Mutating a minibinder against an Enterococcus LytTR family protein

The target is a LytTR family DNA-binding domain-containing protein from Enterococcus, possibly just one domain of it: MKDSQTEKNQIQKVLNSCHQKTFIDRLPNQRHLSFLMGSRSIRVDISTIYFIETSPTPHKLILYGEDIMYEFYGKMDDLTDEYPELLRVHKSFLINPHQIKSIDYKSRTIIFPEEYSCNFPLVKTKLLKKMFHN

The starting binder is an 84-residue minibinder: MRLVAEIDVDGRRLRVPFTDEENRAFERAAREPDPEAVQRFRVKAARGAAKRAQEKHGLTKNQERKAAFKLWKFLKEEIARARQ

In silico complex, binder last:
Amino acid sequence: MKDSQTEKNQIQKVLNSCHQKTFIDRLPNQRHLSFLMGSRSIRVDISTIYFIETSPTPHKLILYGEDIMYEFYGKMDDLTDEYPELLRVHKSFLINPHQIKSIDYKSRTIIFPEEYSCNFPLVKTKLLKKMFHN
Amino acid sequence: MRLVAEIDVDGRRLRVPFTDEENRAFERAAREPDPEAVQRFRVKAARGAAKRAQEKHGLTKNQERKAAFKLWKFLKEEIARARQ
């Protein structure tokens, strides 16, 4: 049975994680998402990422962002686990919530800068409303 | 040489030309030793060409994104050819 202090500590950890992701994303020498592309190790500033989707090419992912586009070997589950700054809204989409310009709940579409968009399933509506409006 | 890509997007075959400015930027990118500068050219040109294709052919947002990715790969291949 959890007591009041334990519940308060759990709530604070969640709030700190959300606030830490926001603050850390704005600090100098910010978090990077890293991957291999051939013989090169690529580092991408997470703040510039709009979203990552699965590629038609097996075992590859496509990253879209501010003046960037990459295709690389990777697994969505691995990125989801490693980068809590990114939100898994679909088995095929991992998004950056800080880059969302708007969400159209009627069409279930998330709008990013440069007219990028991706869809989300109905079951994610509550999560997105909580994340985007709070 | 004037760059024109032929790409398939959701079963539609599209012929996508690049502008004169983009062709000049391609010639510079073919000689550019900095891979990040080449990447910036590829992204900018691919997105620009995909937007024009979207306007010409009435592509959806998803189709425009797929076109941009295919054009980005096309430019990588053409730069590699120009460097041989």
């Amino acid at each position: 049975m959890k007591d009041s202090q334990t519940e308060k500590n759990q709530i604070q950890k969640v709030l700190n994680s959300c606030h830490q992701k926001t603050f850390i994303d704005r600090l100098p020498n910010q978090r990077h998402l890293s991957f291999l592309m051939g013989s090169r190790s690529i580092r991408v500033d997470i703040s510039t990422i709009y979203f990552i989707e699965t590629s038609p090419t097996p075992h590859k992912l496509i990253l879209y962002g501010e003046d960037i586009m990459y295709e690389f070997y990777g697994k969505m589950d691995d990125l989801t686990d490693e980068y809590p700054e990114l939100l898994r809204v679909h088995k095929s989409f991992l998004i950056n919530p800080h880059q969302i310009k708007s969400i159209d709940y009627k069409s279930r579409t998330i709008i990013f800068p440069e007219e990028y968009s991706c869809n989300f399933p109905l079951v994610k509506t509550k999560l997105l409303k909580k994340m985007f409006h709070n | 040489m004037r760059l024109v890509a032929e790409i398939d997007v959701d079963g539609r075959r599209l012929r996508v030309p690049f502008t004169d400015e983009e062709n000049r930027a391609f010639e510079r990118a073919a000689r550019e030793p900095d891979p990040e500068a080449v990447q910036r050219f590829r992204v900018k040109a691919a997105r620009g060409a995909a937007k024009r294709a979207q306007e010409k052919h009435g592509l959806t947002k998803n189709q425009e994104r797929k076109a941009a990715f295919k054009l980005w790969k096309f430019l990588k291949e053409e730069i590699a050819r120009a460097r041989q």

The site is mostly strand, including target F51, E53, I62, Y64 and the stretch from I68 to E71, with D67, E114 and E115 in nearby loops. The binder meets it with helices 2 and 3. All structures and effects on binding here are a model's predictions, presumably reasonable guesses, and none has been measured. Each trial mutates the best design so far, which I call the reference.

Trial 1 combines R47M, K61Y and W72F, and is expected to hurt badly. In the reference, R47 on helix 2 forms a salt bridge with target E114 and hydrogen bonds to target Y116 and the G65 backbone. On helix 3, K61 pairs with target E115, and W72 lies against target M69 and Y70. The variant gives up both positive charges and shrinks the ring. It has no reliable placement on the target, and the blame cannot be divided.

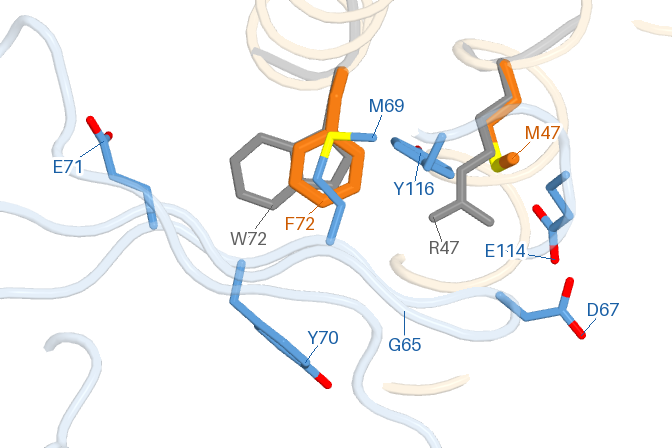
R47M and W72F overlaid on the earlier pose near target G65, M69, Y70 and Y116, with old side chains gray, new ones orange and target residues blue. Here and below, any dashes link polar atoms that lie close in one sampled model; the text follows the consensus of the predictions, so the two can differ.

Trial 2, with E36D, R47T and F69W, is also expected to hurt severely. E36 on helix 2 only grazes target Y70, while F69 on helix 3 rests on target I62 and E71. Threonine probably cannot reach the partners of R47, and tryptophan may crowd its spot, but without a trustworthy pose either is conjecture.

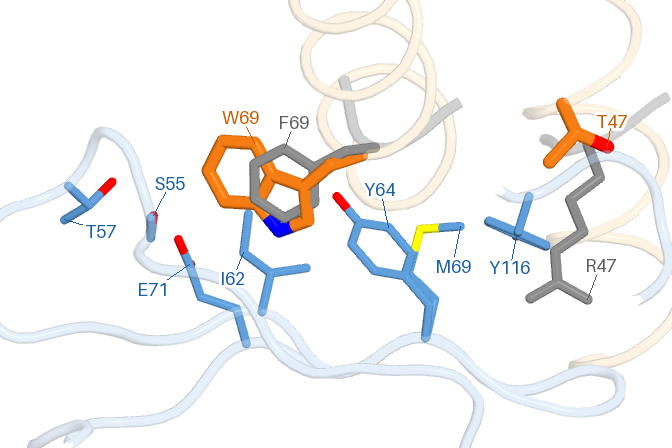
F69W and R47T with target I62, M69, E71 and Y116.

Trial 3 makes K73D alone, which should hurt a great deal. This helix 3 lysine forms a salt bridge with target E71. Aspartate presumably turns attraction into repulsion, and the model no longer settles on a binding arrangement.

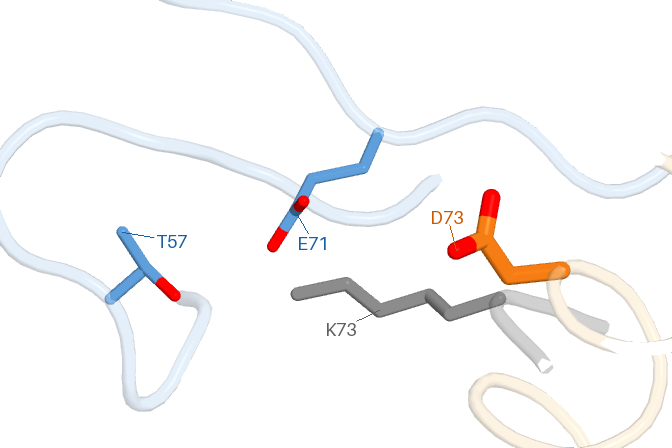
K73D with target T57 and E71.

Trial 4 is N62D on helix 3, and it is expected to help. Asparagine and aspartate both just brush target S117 and N119, so the local contacts don't explain the gain. Farther away, P35 on helix 2 now packs against target R40. N62D joins the reference.

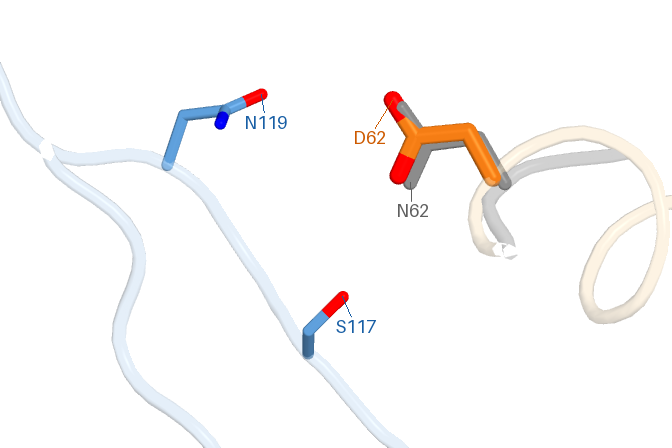
N62D with target S117 and N119.

In trial 5, R65P and F69Y are expected to hurt heavily. R65 on helix 3 lies against target F51, Y64 and Y116, forms a salt bridge with target E53, and hydrogen bonds to the target's S117 backbone. Proline cannot reproduce that and tends to break helices, though the hydroxyl added at 69 may share the blame. No dependable pose emerges.

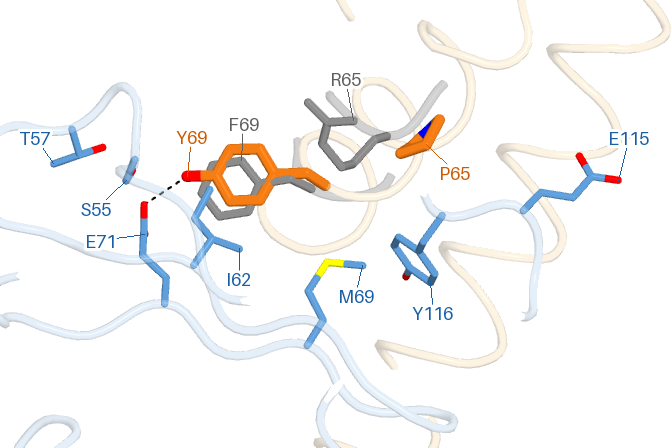
F69Y and R65P with target I62, M69, E71 and Y116.

Trial 6 brings R65N, A68D and F69I, and the prediction is that they hurt badly. Asparagine lacks the reach and charge of R65, aspartate puts a charge where A68 on helix 3 skims target M69, and isoleucine removes the ring that covers target I62. Any of these could explain why the binder's placement becomes uncertain.

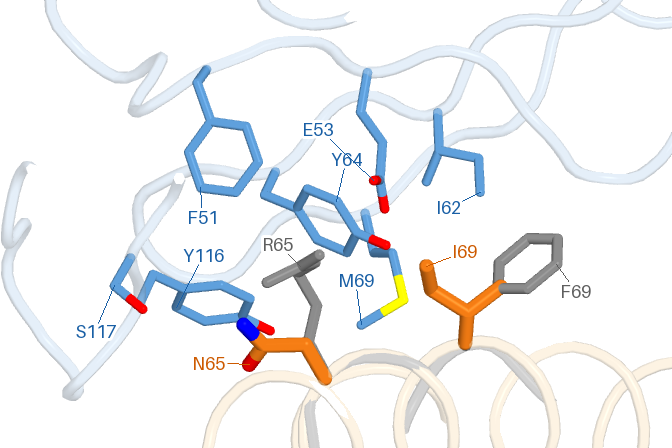
R65N and F69I overlaid on the earlier pose, with target F51, E53, I62 and Y116.

Trial 7 tests W72F by itself, and it is expected to hurt. Tryptophan spans target M69, Y70 and E71, whereas phenylalanine reaches only M69, suggesting that this strand needs the broader ring. Binder R47 also trades its hydrogen bonds to target G65, I68 and Y116 for packing on M69 and E114.

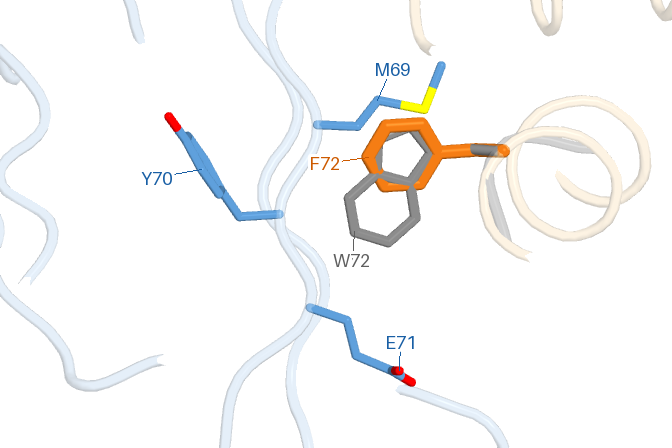
W72F with target M69, Y70 and E71.

Trial 8 pairs E36K with V43T on helix 2, and should hurt substantially. E36 sits at the fringe of target R40 and Y70, where lysine could be repelled by the arginine. V43 nestles against target D67, I68 and M69, where threonine swaps a methyl for a hydroxyl that may lack a partner. The model finds no convincing pose, and the two effects remain entangled.

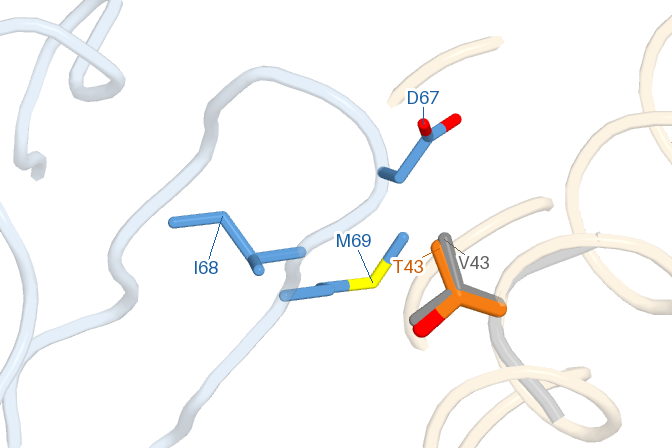
V43T overlaid on the earlier pose, with target D67, I68 and M69.

Trial 9, R47E, is expected to hurt sharply. Arginine donates hydrogen bonds to the target backbone at G65 and I68 and pairs with target E114. Glutamate cannot donate those bonds and would face a like charge, which plausibly explains the loss of a well-defined complex.

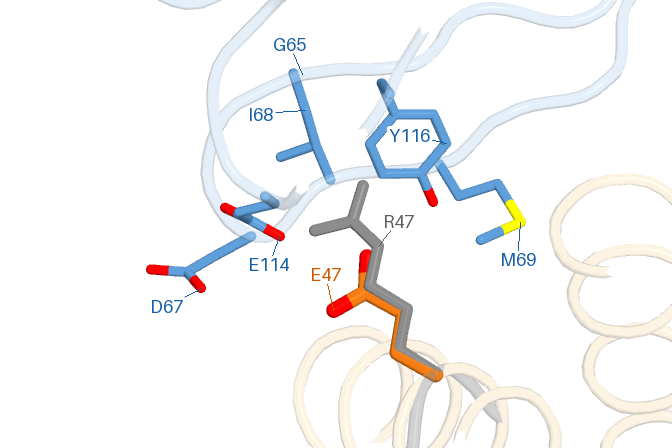
R47E overlaid on the earlier pose, with target G65, I68, E114 and Y116.

For trial 10, P35N, Q39M and F69V are predicted to hurt greatly. P35 touches target R40, and Q39, also on helix 2, hydrogen bonds to the target's M69 backbone. Methionine lacks the amide for that bond, and valine would cover less of target I62, M69 and E71 than F69 does. The pose is too uncertain to say which matters.

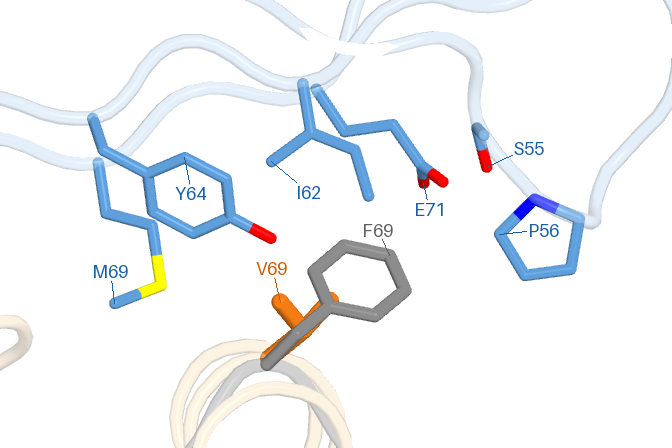
F69V with target I62, Y64, M69 and E71.

Trial 11 combines Q39M, R65Y and K73N, again expected to hurt badly. Together they remove the amide that bonds to target M69 and the charges that pair with target E53 and E71. A tyrosine facing the target's aromatics apparently cannot make up for all that, and no credible placement remains.

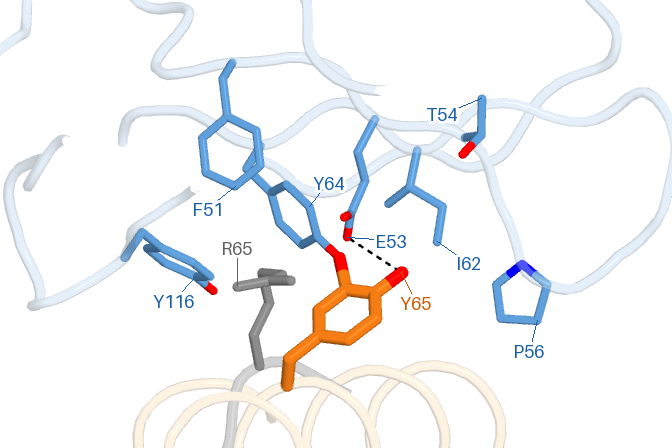
R65Y with target F51, E53, Y64 and Y116.

With V43F and K73R, trial 12 is expected to hurt by a wide margin. Yet F43 still packs on target D67, I68 and M69, and R73 keeps the salt bridge to target E71 while adding a hydrogen bond to target T57. The losses lie elsewhere: P35 leaves target R40, and R47 exchanges its backbone bonds at target G65 and I68 for one at E114. The bulky ring may displace helix 2, but neither mutation is tested alone.

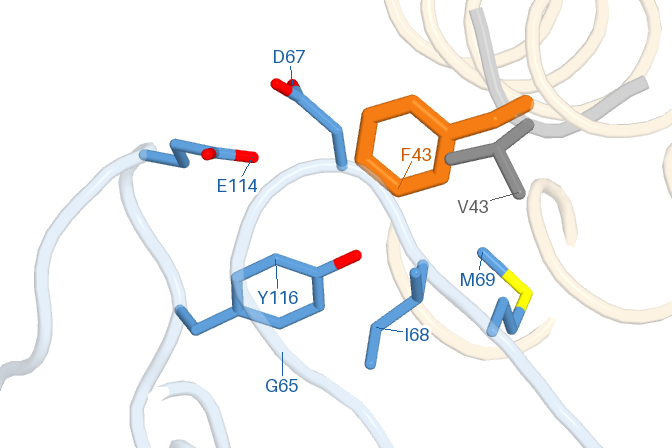
V43F with target G65, D67, I68 and M69.

Trial 13 isolates F69Y, which is expected to hurt. Tyrosine gains a hydrogen bond to target E71 but loses the packing on target M69, and R47 again moves from the target's G65 and I68 backbone toward E114. The hydroxyl seems to cost more in fit than it earns.

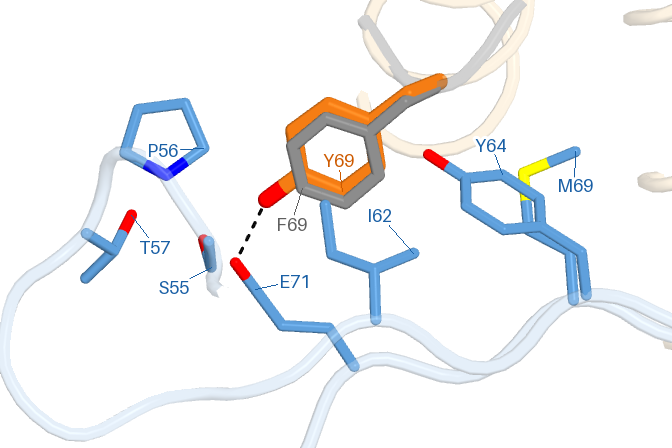
F69Y with target I62, M69 and E71.

Trial 14 makes W72Y, and this too should hurt. Tyrosine packs on target M69 and hydrogen bonds to its backbone, but gives up target Y70 and E71. As with phenylalanine, reduced coverage is the likely cause.

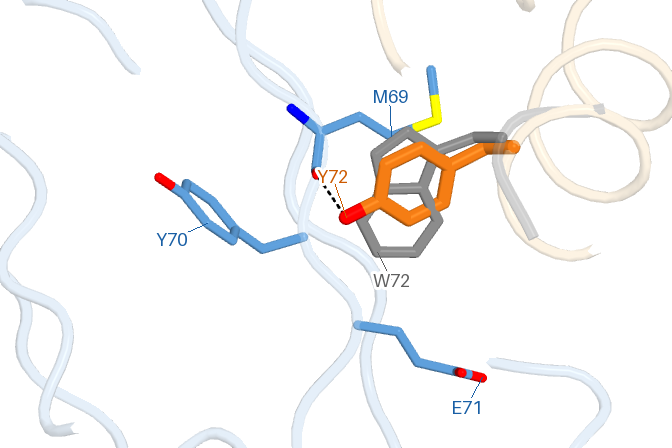
W72Y with target M69, Y70 and E71.

Trial 15 introduces K44R and E64Y, which are expected to help a great deal. On helix 2, K44 has no lasting contact, while arginine forms a salt bridge with target D67. On helix 3, E64 sits beside the like charge of target E115. Tyrosine removes that apparent repulsion, packs on target E115 and Y116, and hydrogen bonds to the target's E114 backbone. Nearby, K61 gains packing on target I111 and S117, although P35 and Q39 lose theirs on target R40 and Y70. Both mutations enter the reference.

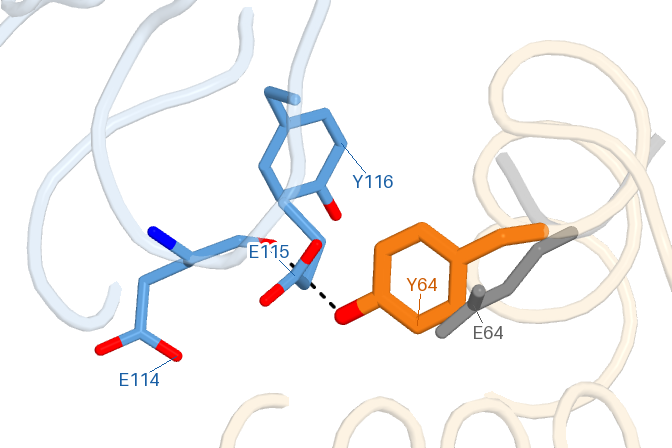
E64Y with target E114, E115 and Y116.

In trial 16, N23S, Q39N and K76L are expected to help. Positions 23 on helix 1 and 76 on helix 3 make no persistent target contact before or after, and N39 keeps the hydrogen bond to the target's M69 backbone. P35 returns to target R40, while E36 gains a salt bridge with it and a hydrogen bond to target Y70. Perhaps the shorter amide lets this end of helix 2 settle closer, but the credit belongs to the group. All three are carried forward.

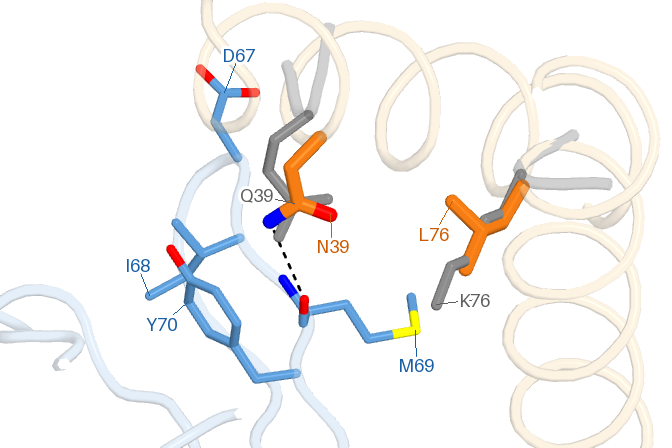
Q39N and K76L with target D67, I68, M69 and Y70.

Trial 17 is R65W alone, expected to hurt severely. Tryptophan could in principle pack among target F51, Y64 and Y116, but it cannot form the salt bridge with target E53, and the model cannot place the binder with confidence. The spot seems to need arginine's slender reach and charged tip together.

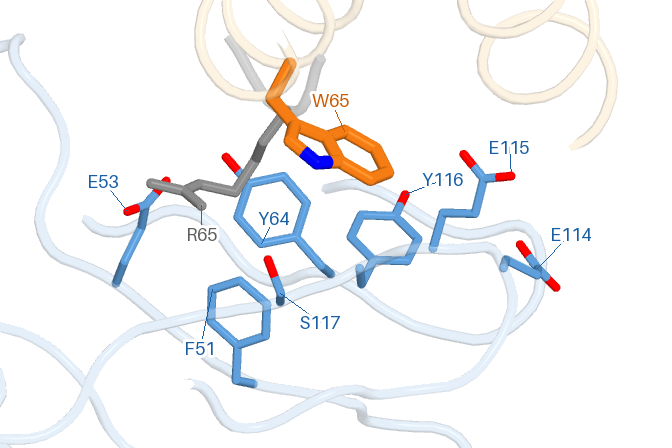
R65W with target F51, E53, Y64 and Y116.

Trial 18 combines K51R, K61P and W72Y, and should hurt badly. On helix 2, the salt bridge from position 51 moves from target E115 to E114. Proline at 61 loses the packing on target I111, scarcely meets S117, and may distort helix 3. Y72 again contacts only target M69, and P35 and E36 let go of target R40. W72Y alone is milder in an earlier reference, so the other mutations probably add to the damage.

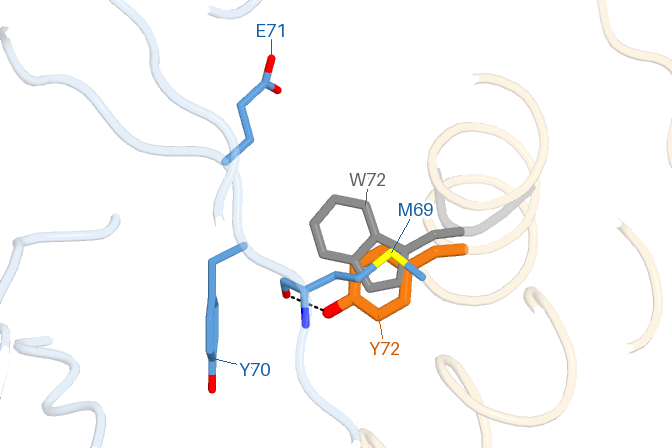
W72Y with target M69, Y70 and E71.

Trial 19 reverts position 44 with R44K and is expected to make no real difference, so the reference keeps arginine. The salt bridge to target D67 disappears at no clear cost, which suggests that E64Y supplies most of the gain in trial 15.

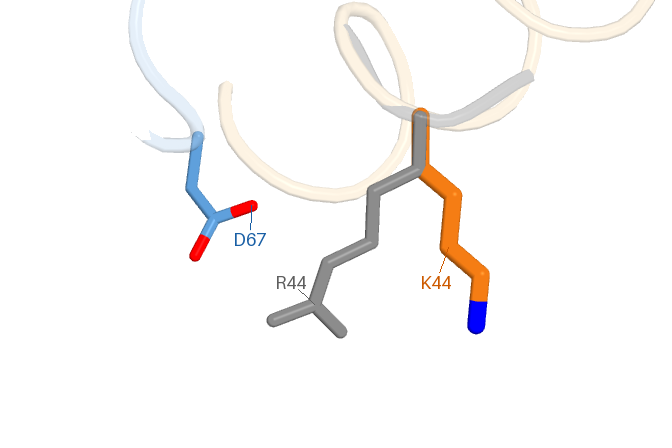
R44K with target D67.

The best design is the one from trial 16, carrying N23S, Q39N, K44R, N62D, E64Y and K76L. Its interface is confidently modelled, and it is predicted to bind far better than the start: MRLVAEIDVDGRRLRVPFTDEESRAFERAAREPDPEAVNRFRVRAARGAAKRAQEKHGLTKDQYRKAAFKLWKFLLEEIARARQ

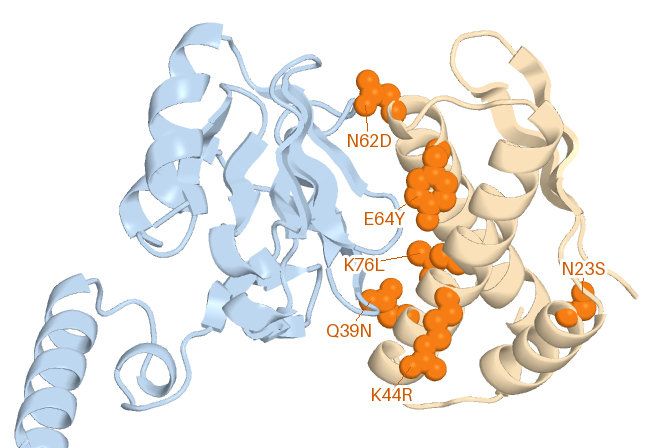
The final complex, with the target pale blue, the binder pale orange and side chains that differ from the start as orange spheres.

The predictions favor long, positive side chains where the binder meets this target's acidic groups and backbone oxygens: R47 at target G65, I68 and Y116, R65 at target E53 and its aromatic neighbors, and K73 at target E71. For packing, they favor F69 over target I62 and M69, the broad W72 along target M69 to E71, and tyrosine at binder position 64 against target E115 and Y116. With less direct support, they favor a compact nonpolar residue at 43, an amide at 39 for the target's M69 backbone, and glutamate at 36 near target R40. Aspartate is preferred to asparagine at 62 for unclear reasons, and 44 accepts lysine or arginine.

The predictions argue against acids at binder positions 47 and 73, and probably 64, against replacing R65, against a smaller ring at 72 or a hydroxyl at 69, and probably against proline in helix 3. They also discourage trading a well-fitting nonpolar contact for an extra hydrogen bond.